The target is a bacterial DUF7448 domain-containing protein.

Target sequence: MLGVGVMIQSLFGNEETVNAVKSALGKTIETVKLEDNELLFKFTDGTGLKMFDDGQSCCEDRYMRTDDDLSDFEGATLLDFELKDAPTMEDEYGDHEIQFLDVKTSNGVFQMANHNEHNGYYGGFCIVARSF

Starting minibinder: GLSAHDAGRRYVDLHFRVRRLARRARSERDFDRARRGQEILDELAALGLRDRERWLELYREAERIIQ

This is the structural model for those sequences.
Amino acid sequence: MLGVGVMIQSLFGNEETVNAVKSALGKTIETVKLEDNELLFKFTDGTGLKMFDDGQSCCEDRYMRTDDDLSDFEGATLLDFELKDAPTMEDEYGDHEIQFLDVKTSNGVFQMANHNEHNGYYGGFCIVARSF
Amino acid sequence: GLSAHDAGRRYVDLHFRVRRLARRARSERDFDRARRGQEILDELAALGLRDRERWLELYREAERIIQ
């Protein structure tokens, strides 16, 4: 229950992200790809949306991965985003935090994994969206 | 065991693999296997990963069950 609602509140707590997401929902995906840890959409109307972690600092490593074939979702309507919690792995040297991003489309859901490796004094995720 | 980084990466790899197999089972209308895949995903998410060796045991069990 909590995992479903947390994502929307995080995105809606950042007004630029909220506006970018709202303007993108309902559009048809022309291309979608993952480049340099940024999830990049281009829509058939010529607009774009990128999503990334804006919280990188000097003593952590934040990155995004997927095992989905993103080209399978080109032509689909973008319907929604949802962040989902995952366990944190820890040892005496630091933490590895994980958070999933579900991208809901008319062709199904694809999923990104957000990673943050840090020394225990940093952490979290700052997933944002920007129009372009 | 595994470092926190290795354990985190392996968790994501297992999660993605089980998710893909469950999706494939649904597309083939094997709903029992699809349900089992979802149960494994839920179990992994709920477990917490303080014991990296136990985590790898769950990975091996998941792989056997999904085949």

Nothing here was measured in a lab: structures and binding effects alike are computed predictions.

The first mutant combines R9H and V12F in the binder's first helix. Arg9 only grazes the target's His96, while Val12 rests against its Ile98, Ala113 and His115. Predicted binding is essentially unchanged, so the starting design remains the incumbent, the best so far. His9 hydrogen-bonds to the target's Tyr63, and Phe12 trades Ile98 for Arg65, Thr66 and Asp67. The new rings seem to redistribute contact without improving the fit.

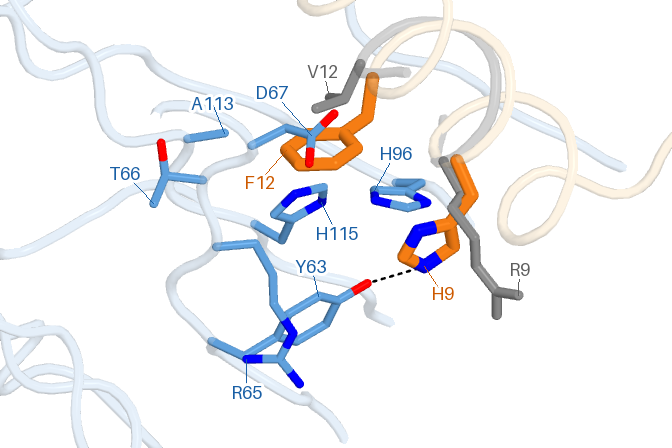
V12F and R9H near the target's Tyr63, Arg65, Thr66 and His96, with old side chains gray, new ones orange and target residues blue. Here and below, any dashes link polar atoms that lie close in one sampled model; the discussion ignores those that don't recur across predictions.

Next come S3L and R19S. Binder Ser3, in a loop, brushes the target's Asp91. Arg19, in the first helix, forms a salt bridge with the target's Asp68, hydrogen-bonds to the Val109 backbone and leans on Gln111. The mutant is a poorer predicted binder. Leu3 stays peripheral, and Ser19 manages only a hydrogen bond to Gln111. Serine lacks arginine's reach and charge, which probably explains the loss.

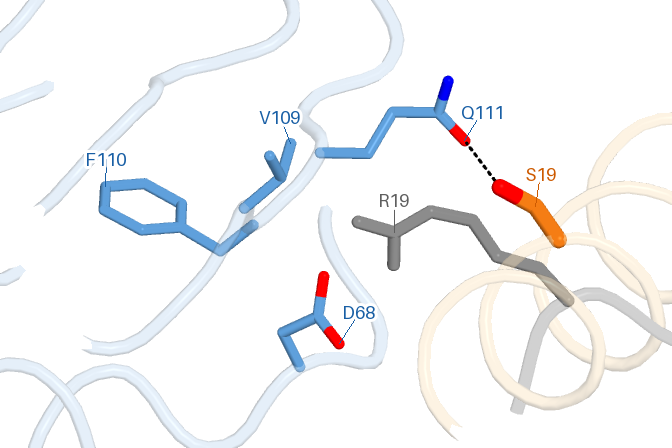
R19S with the target's Asp68, Val109 and Gln111.

G8D and R52D introduce aspartates into the first and third helices. Binder Gly8 lies loosely over the target's Met89, His96, Ile98 and His115, and Arg52 hydrogen-bonds to the backbone of its Glu90. The result is a large predicted loss. No reliable bound arrangement emerges, so there are no new contacts to inspect. Asp8 might bury a charge against greasy side chains, and Asp52 might be repelled by the acidic stretch around Glu90.

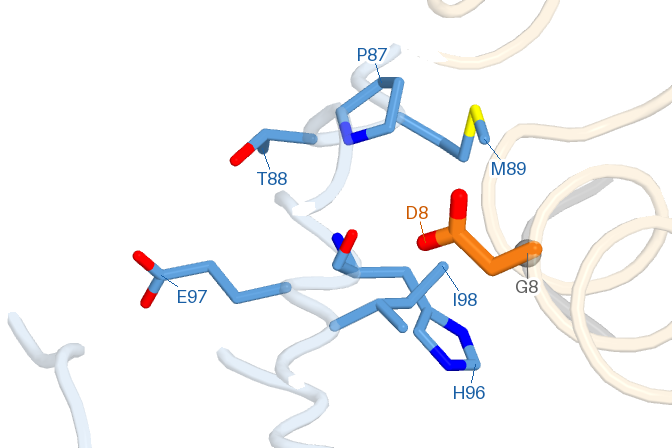
G8D overlaid on the earlier design's pose, beside the target's Met89, His96 and Ile98.

Y11G and R19I both alter the first helix. Binder Tyr11 spreads across the target's Pro87, Met89, Ile98 and Phe100, while Arg19 holds its Asp68 and Val109. This mutant is a far poorer predicted binder, and its position on the target is uncertain. Glycine offers no ring to cover the hydrophobic patch and tends to loosen helices, while isoleucine cannot form a salt bridge. Either could be responsible.

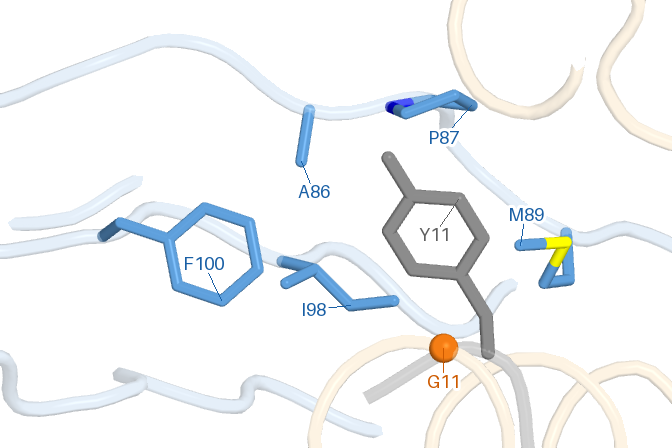
Y11G superimposed on the earlier design's pose, with the target's Pro87, Met89, Ile98 and Phe100.

G8V is paired with F31R. Binder Gly8 has only glancing contact with the strand residues facing it, and Phe31, in the second helix, has no lasting contact with the target. This time there is a predicted gain, and the mutant becomes the incumbent, carrying both mutations forward. Val8 nestles against the target's Met89, His96 and Ile98, while Arg31 stays off the interface. Binder Ala45 also meets the target's Pro87, and Arg52 pairs with its Glu92. Filling the space over glycine is a plausible cause, though F31R may contribute.

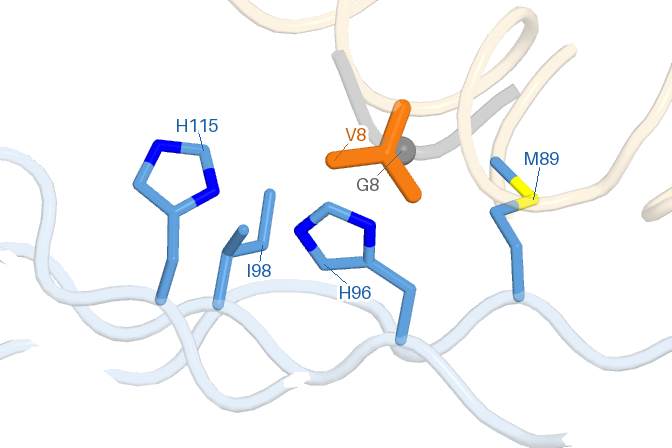
G8V among the target's Met89, His96, Ile98 and His115.

The next mutant carries H15Y and L49A. His15, in the binder's first helix, touches the target's Phe100 and hydrogen-bonds to Gln111. Leu49, in a loop, now only skims the target's Glu90 and Asp91. A large predicted loss follows. Tyr15 retains Phe100 but gives up the hydrogen bond, and Ala49 remains marginal. Binder Arg19 also loses its links to the target's Asp68 and Val109, suggesting that the bigger ring may disturb a neighboring anchor.

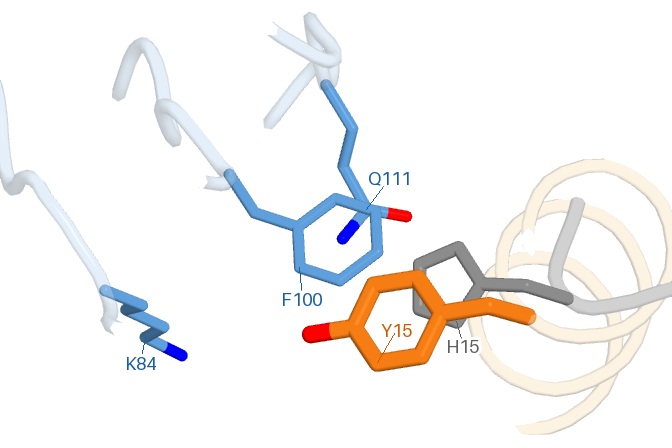
H15Y next to the target's Lys84, Phe100 and Gln111.

With V8I and R23A, two first-helix positions change. Binder Val8 sits against the target's Met89, His96 and Ile98, and Arg23 makes a salt bridge with its Asp68. The pair yields a poorer predicted binder. Ile8 reaches the same residues as valine, whereas Ala23 falls out of contact. The missing charge pair is a likely cost, and the extra bulk at position 8 may be another.

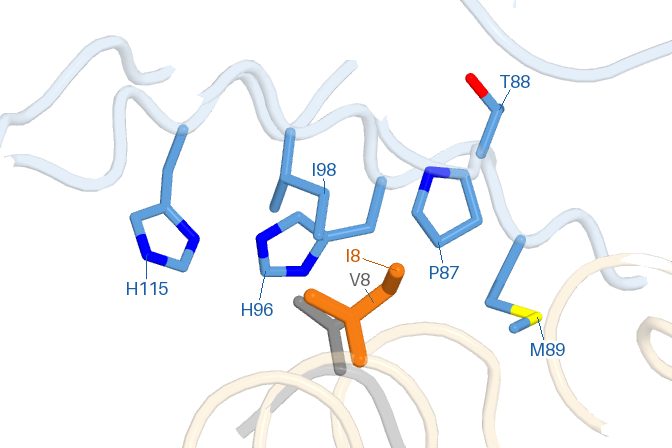
V8I facing the target's Met89, His96 and Ile98.

A4S and H5S place serines near the start of the first helix. Binder Ala4 fits against the target's Met89, Glu90 and Asp91, with a backbone hydrogen bond to Asp91. His5 hydrogen-bonds to the target's His96 and touches Glu117. The outcome is a predicted loss. Both hydrogen bonds survive, and Ser4 adds one to the target's Gly94 backbone, but its fit against Asp91 loosens, Ser5 misses Glu117, and binder Arg52 releases Glu92. An added hydrogen bond apparently cannot make up for these.

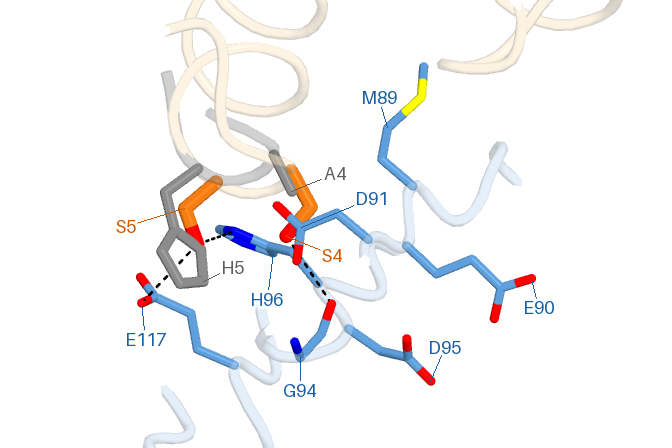
A4S and H5S alongside the target's Asp91, Gly94, His96 and Glu117.

Now V8A is combined with Y59F. Binder Val8 occupies the spot over the target's Met89, His96 and Ile98, while Tyr59, in the third helix, makes no consistent target contact. The mutant is a far better predicted binder and takes over as the incumbent, so Ala8 and Phe59 join Arg31. Ala8 keeps valine's partners, and Phe59 stays away from the target. Binder Tyr11 shifts from the target's Ile98 to Met89, Val12 gains His115, and Phe16 gains Thr66. Alanine favors helices and may let this one settle closer, although Phe59 could also help from within the binder's fold.

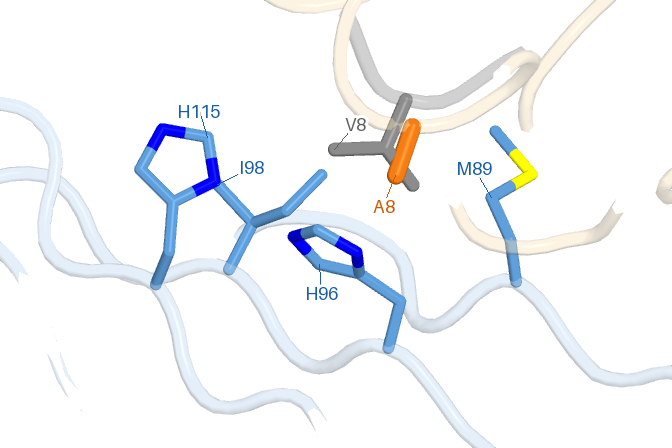
V8A with the target's Met89, His96, Ile98 and His115.

A4H and F16H put histidines into the first helix. Binder Ala4 adjoins the target's Met89 through Asp91, and Phe16 covers its Thr66, Asp67, Gln111 and Ala113. This is a poorer predicted binder than the incumbent. His4 reaches the target's Tyr93, Gly94 and Asp95, but His16 touches just Asp67 and Asp68. Binder Arg20 loses its salt bridge to Asp67, and binder Asp13 ends up near that like charge. Weaker packing and charge pairing at this end probably outweigh the wider reach of His4.

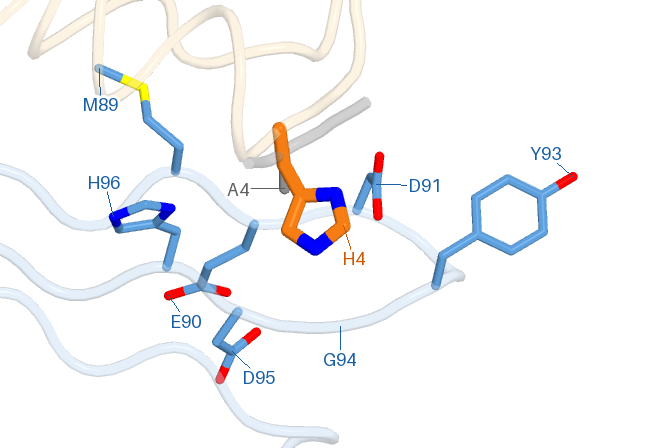
A4H beside the target's Met89, Asp91, Tyr93, Gly94 and Asp95.

Another mutant joins A8I with H15Y. Binder Ala8 tucks against the target's Met89, His96 and Ile98, while His15 contacts its Phe100 and Gln111. The predicted loss is large. The binder shifts on the target: Ile8 exchanges Met89 for Tyr93, Tyr15 lacks the Gln111 hydrogen bond, and Ala4 loses its backbone bond to Asp91. Two bulkier side chains on the same face may keep the helix from seating properly.

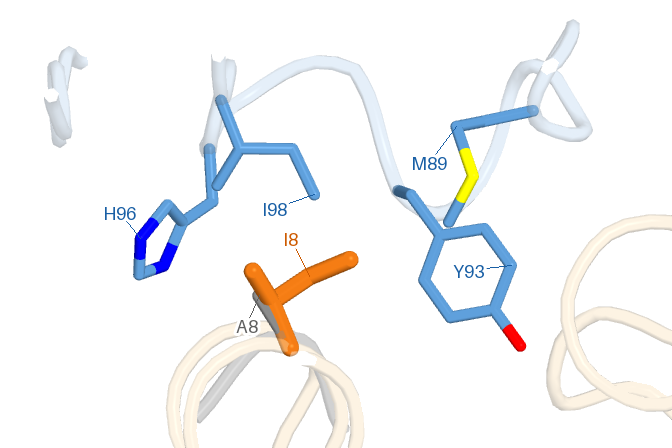
A8I near the target's Met89, Tyr93, His96 and Ile98.

D6E is then tried with H15Y. Asp6, in the binder's first helix, has no regular partner on the target, and His15 supplies the hydrogen bond to the target's Gln111. Together they give a predicted loss. Glu6 is likewise unengaged, and Tyr15 keeps only the target's Phe100, which binder Phe16 now touches too. Since D6E is a mild change outside the interface, suspicion falls on tyrosine.

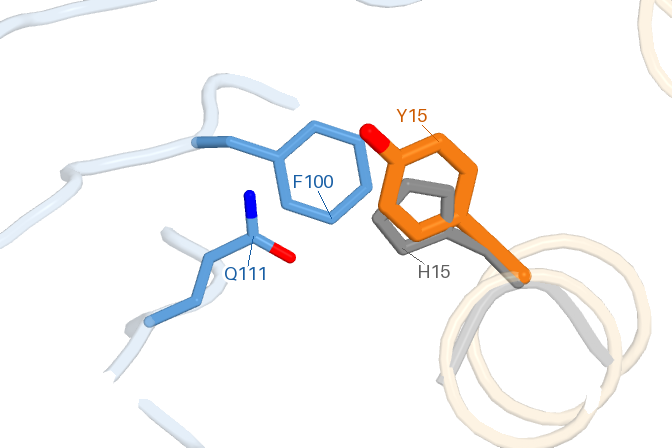
H15Y with the target's Phe100 and Gln111.

H15Y also appears alongside G37A. Binder His15 spans the target's Phe100 and Gln111, whereas Gly37, in the second helix, does not engage the target. The mutant is a poorer predicted binder. Ala37 adds no contact, and Tyr15 again forfeits the hydrogen bond. Binder Phe16 picks up the target's Phe100 and Trp55 its Met89, seemingly without compensating.

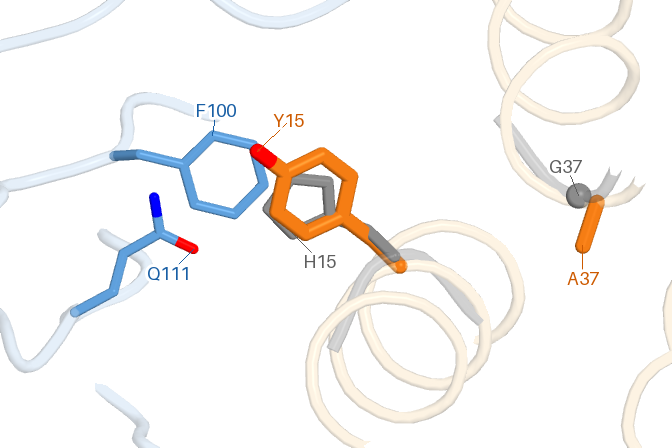
H15Y and G37A, with the target's Phe100 and Gln111 drawn.

The following mutant pairs H15Y with E39D. Binder His15 has the same Phe100 and Gln111 partners on the target, and second-helix Glu39 has none. Again the comparison shows a predicted loss. Asp39 stays clear of the interface, and Tyr15 makes no bond to Gln111. H15Y is never tested alone, but the same result with different companions suggests that histidine's compact polar ring suits this site.

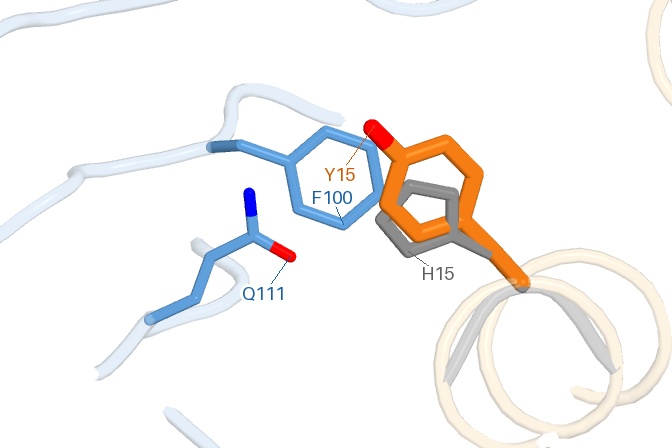
H15Y shown against the target's Phe100 and Gln111.

A8L and R20V return to the first helix. Binder Ala8 faces the target's Met89, His96 and Ile98, and Arg20 forms a salt bridge with its Asp67. The mutant is a much poorer predicted binder. Leu8 keeps alanine's partners, but Val20 hardly reaches the acidic loop, leaving binder Asp13 close to the target's Asp67. Binder Ala4 loses its backbone bond, Arg9 its salt bridge to the target's Glu117, and Val12 its contact with His115. Leucine may wedge the helix outward while valine removes a charge anchor.

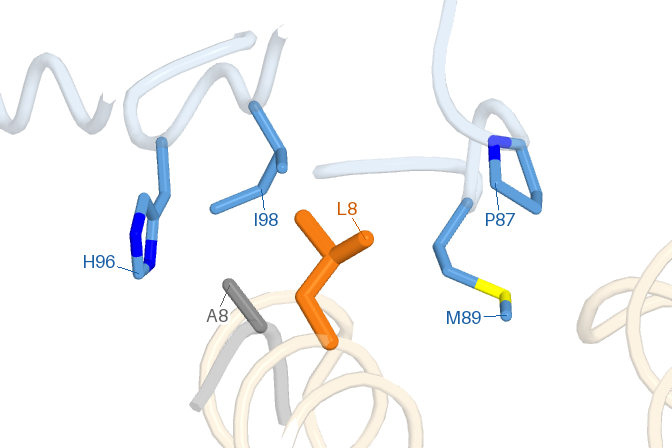
A8L amid the target's Pro87, Met89, His96 and Ile98.

R9I and F16I bring isoleucines to the same helix. In the incumbent, binder Arg9 pairs with the target's Glu117, and Phe16 lies across its Thr66, Asp67, Gln111 and Ala113. The change produces a predicted loss. Ile9 only brushes the target's Tyr63, His96 and His115, and Ile16 retains Asp67 alone. Isoleucine supplies neither a charge nor a broad flat ring, so both mutations could be costly.

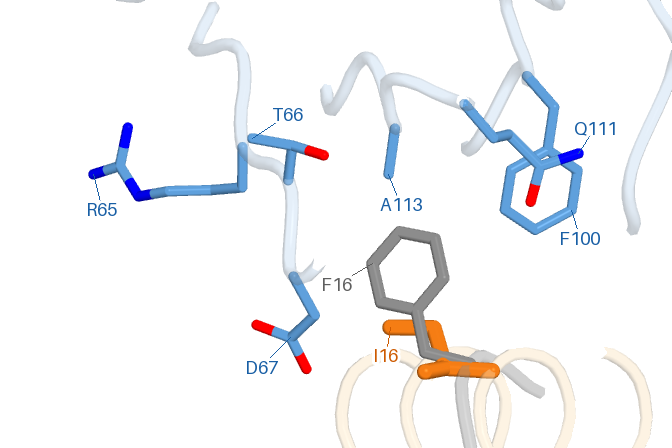
F16I with the target's Thr66, Asp67, Phe100, Gln111 and Ala113.

The best design overall is the V8A and Y59F mutant. It differs from the start by G8A, F31R and Y59F, and is a far better predicted binder with a confidently modelled interface.

Final sequence: GLSAHDAARRYVDLHFRVRRLARRARSERDRDRARRGQEILDELAALGLRDRERWLELFREAERIIQ

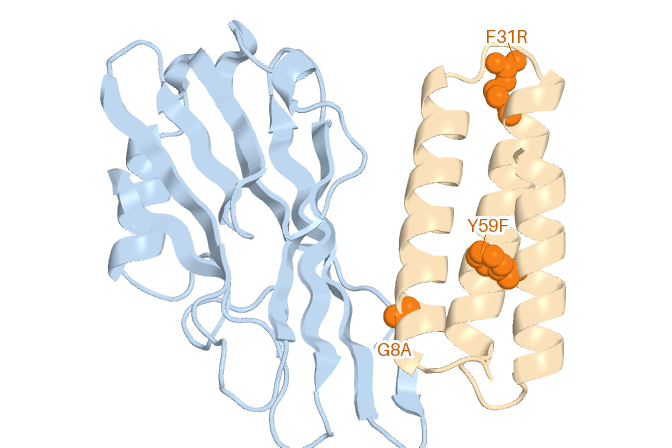
The whole final complex, with the target pale blue, the binder pale orange and side chains that differ from the start as orange spheres.

The predictions favor a binder whose first helix lies snugly across the target's strands, though paired mutations make each residue's role an inference. Position 8 appears to need a small nonpolar side chain over the target's Met89, His96 and Ile98. Alanine does best there, while mutants with isoleucine, leucine or aspartate all fare poorly. Binder Ala4 is favored beside the target's Asp91, His5 at His96, Tyr11 over Pro87 and Met89, and Phe16 across Thr66, Asp67 and Ala113. Position 12 carries valine against the target's Ile98 and His115, but seems able to take a larger hydrophobic group. Position 15 prefers histidine, which both touches the target's Phe100 and hydrogen-bonds to Gln111.

Around this core, the predictions favor long, positive side chains: binder Arg19, Arg20 and Arg23 at the target's Asp67 and Asp68, Arg52 at its Asp91 and Glu92, and, less certainly, Arg9 at its Glu117. They argue against removing those charges, placing acids opposite the acidic patches, shrinking the rings at 11 and 16, or putting tyrosine at 15.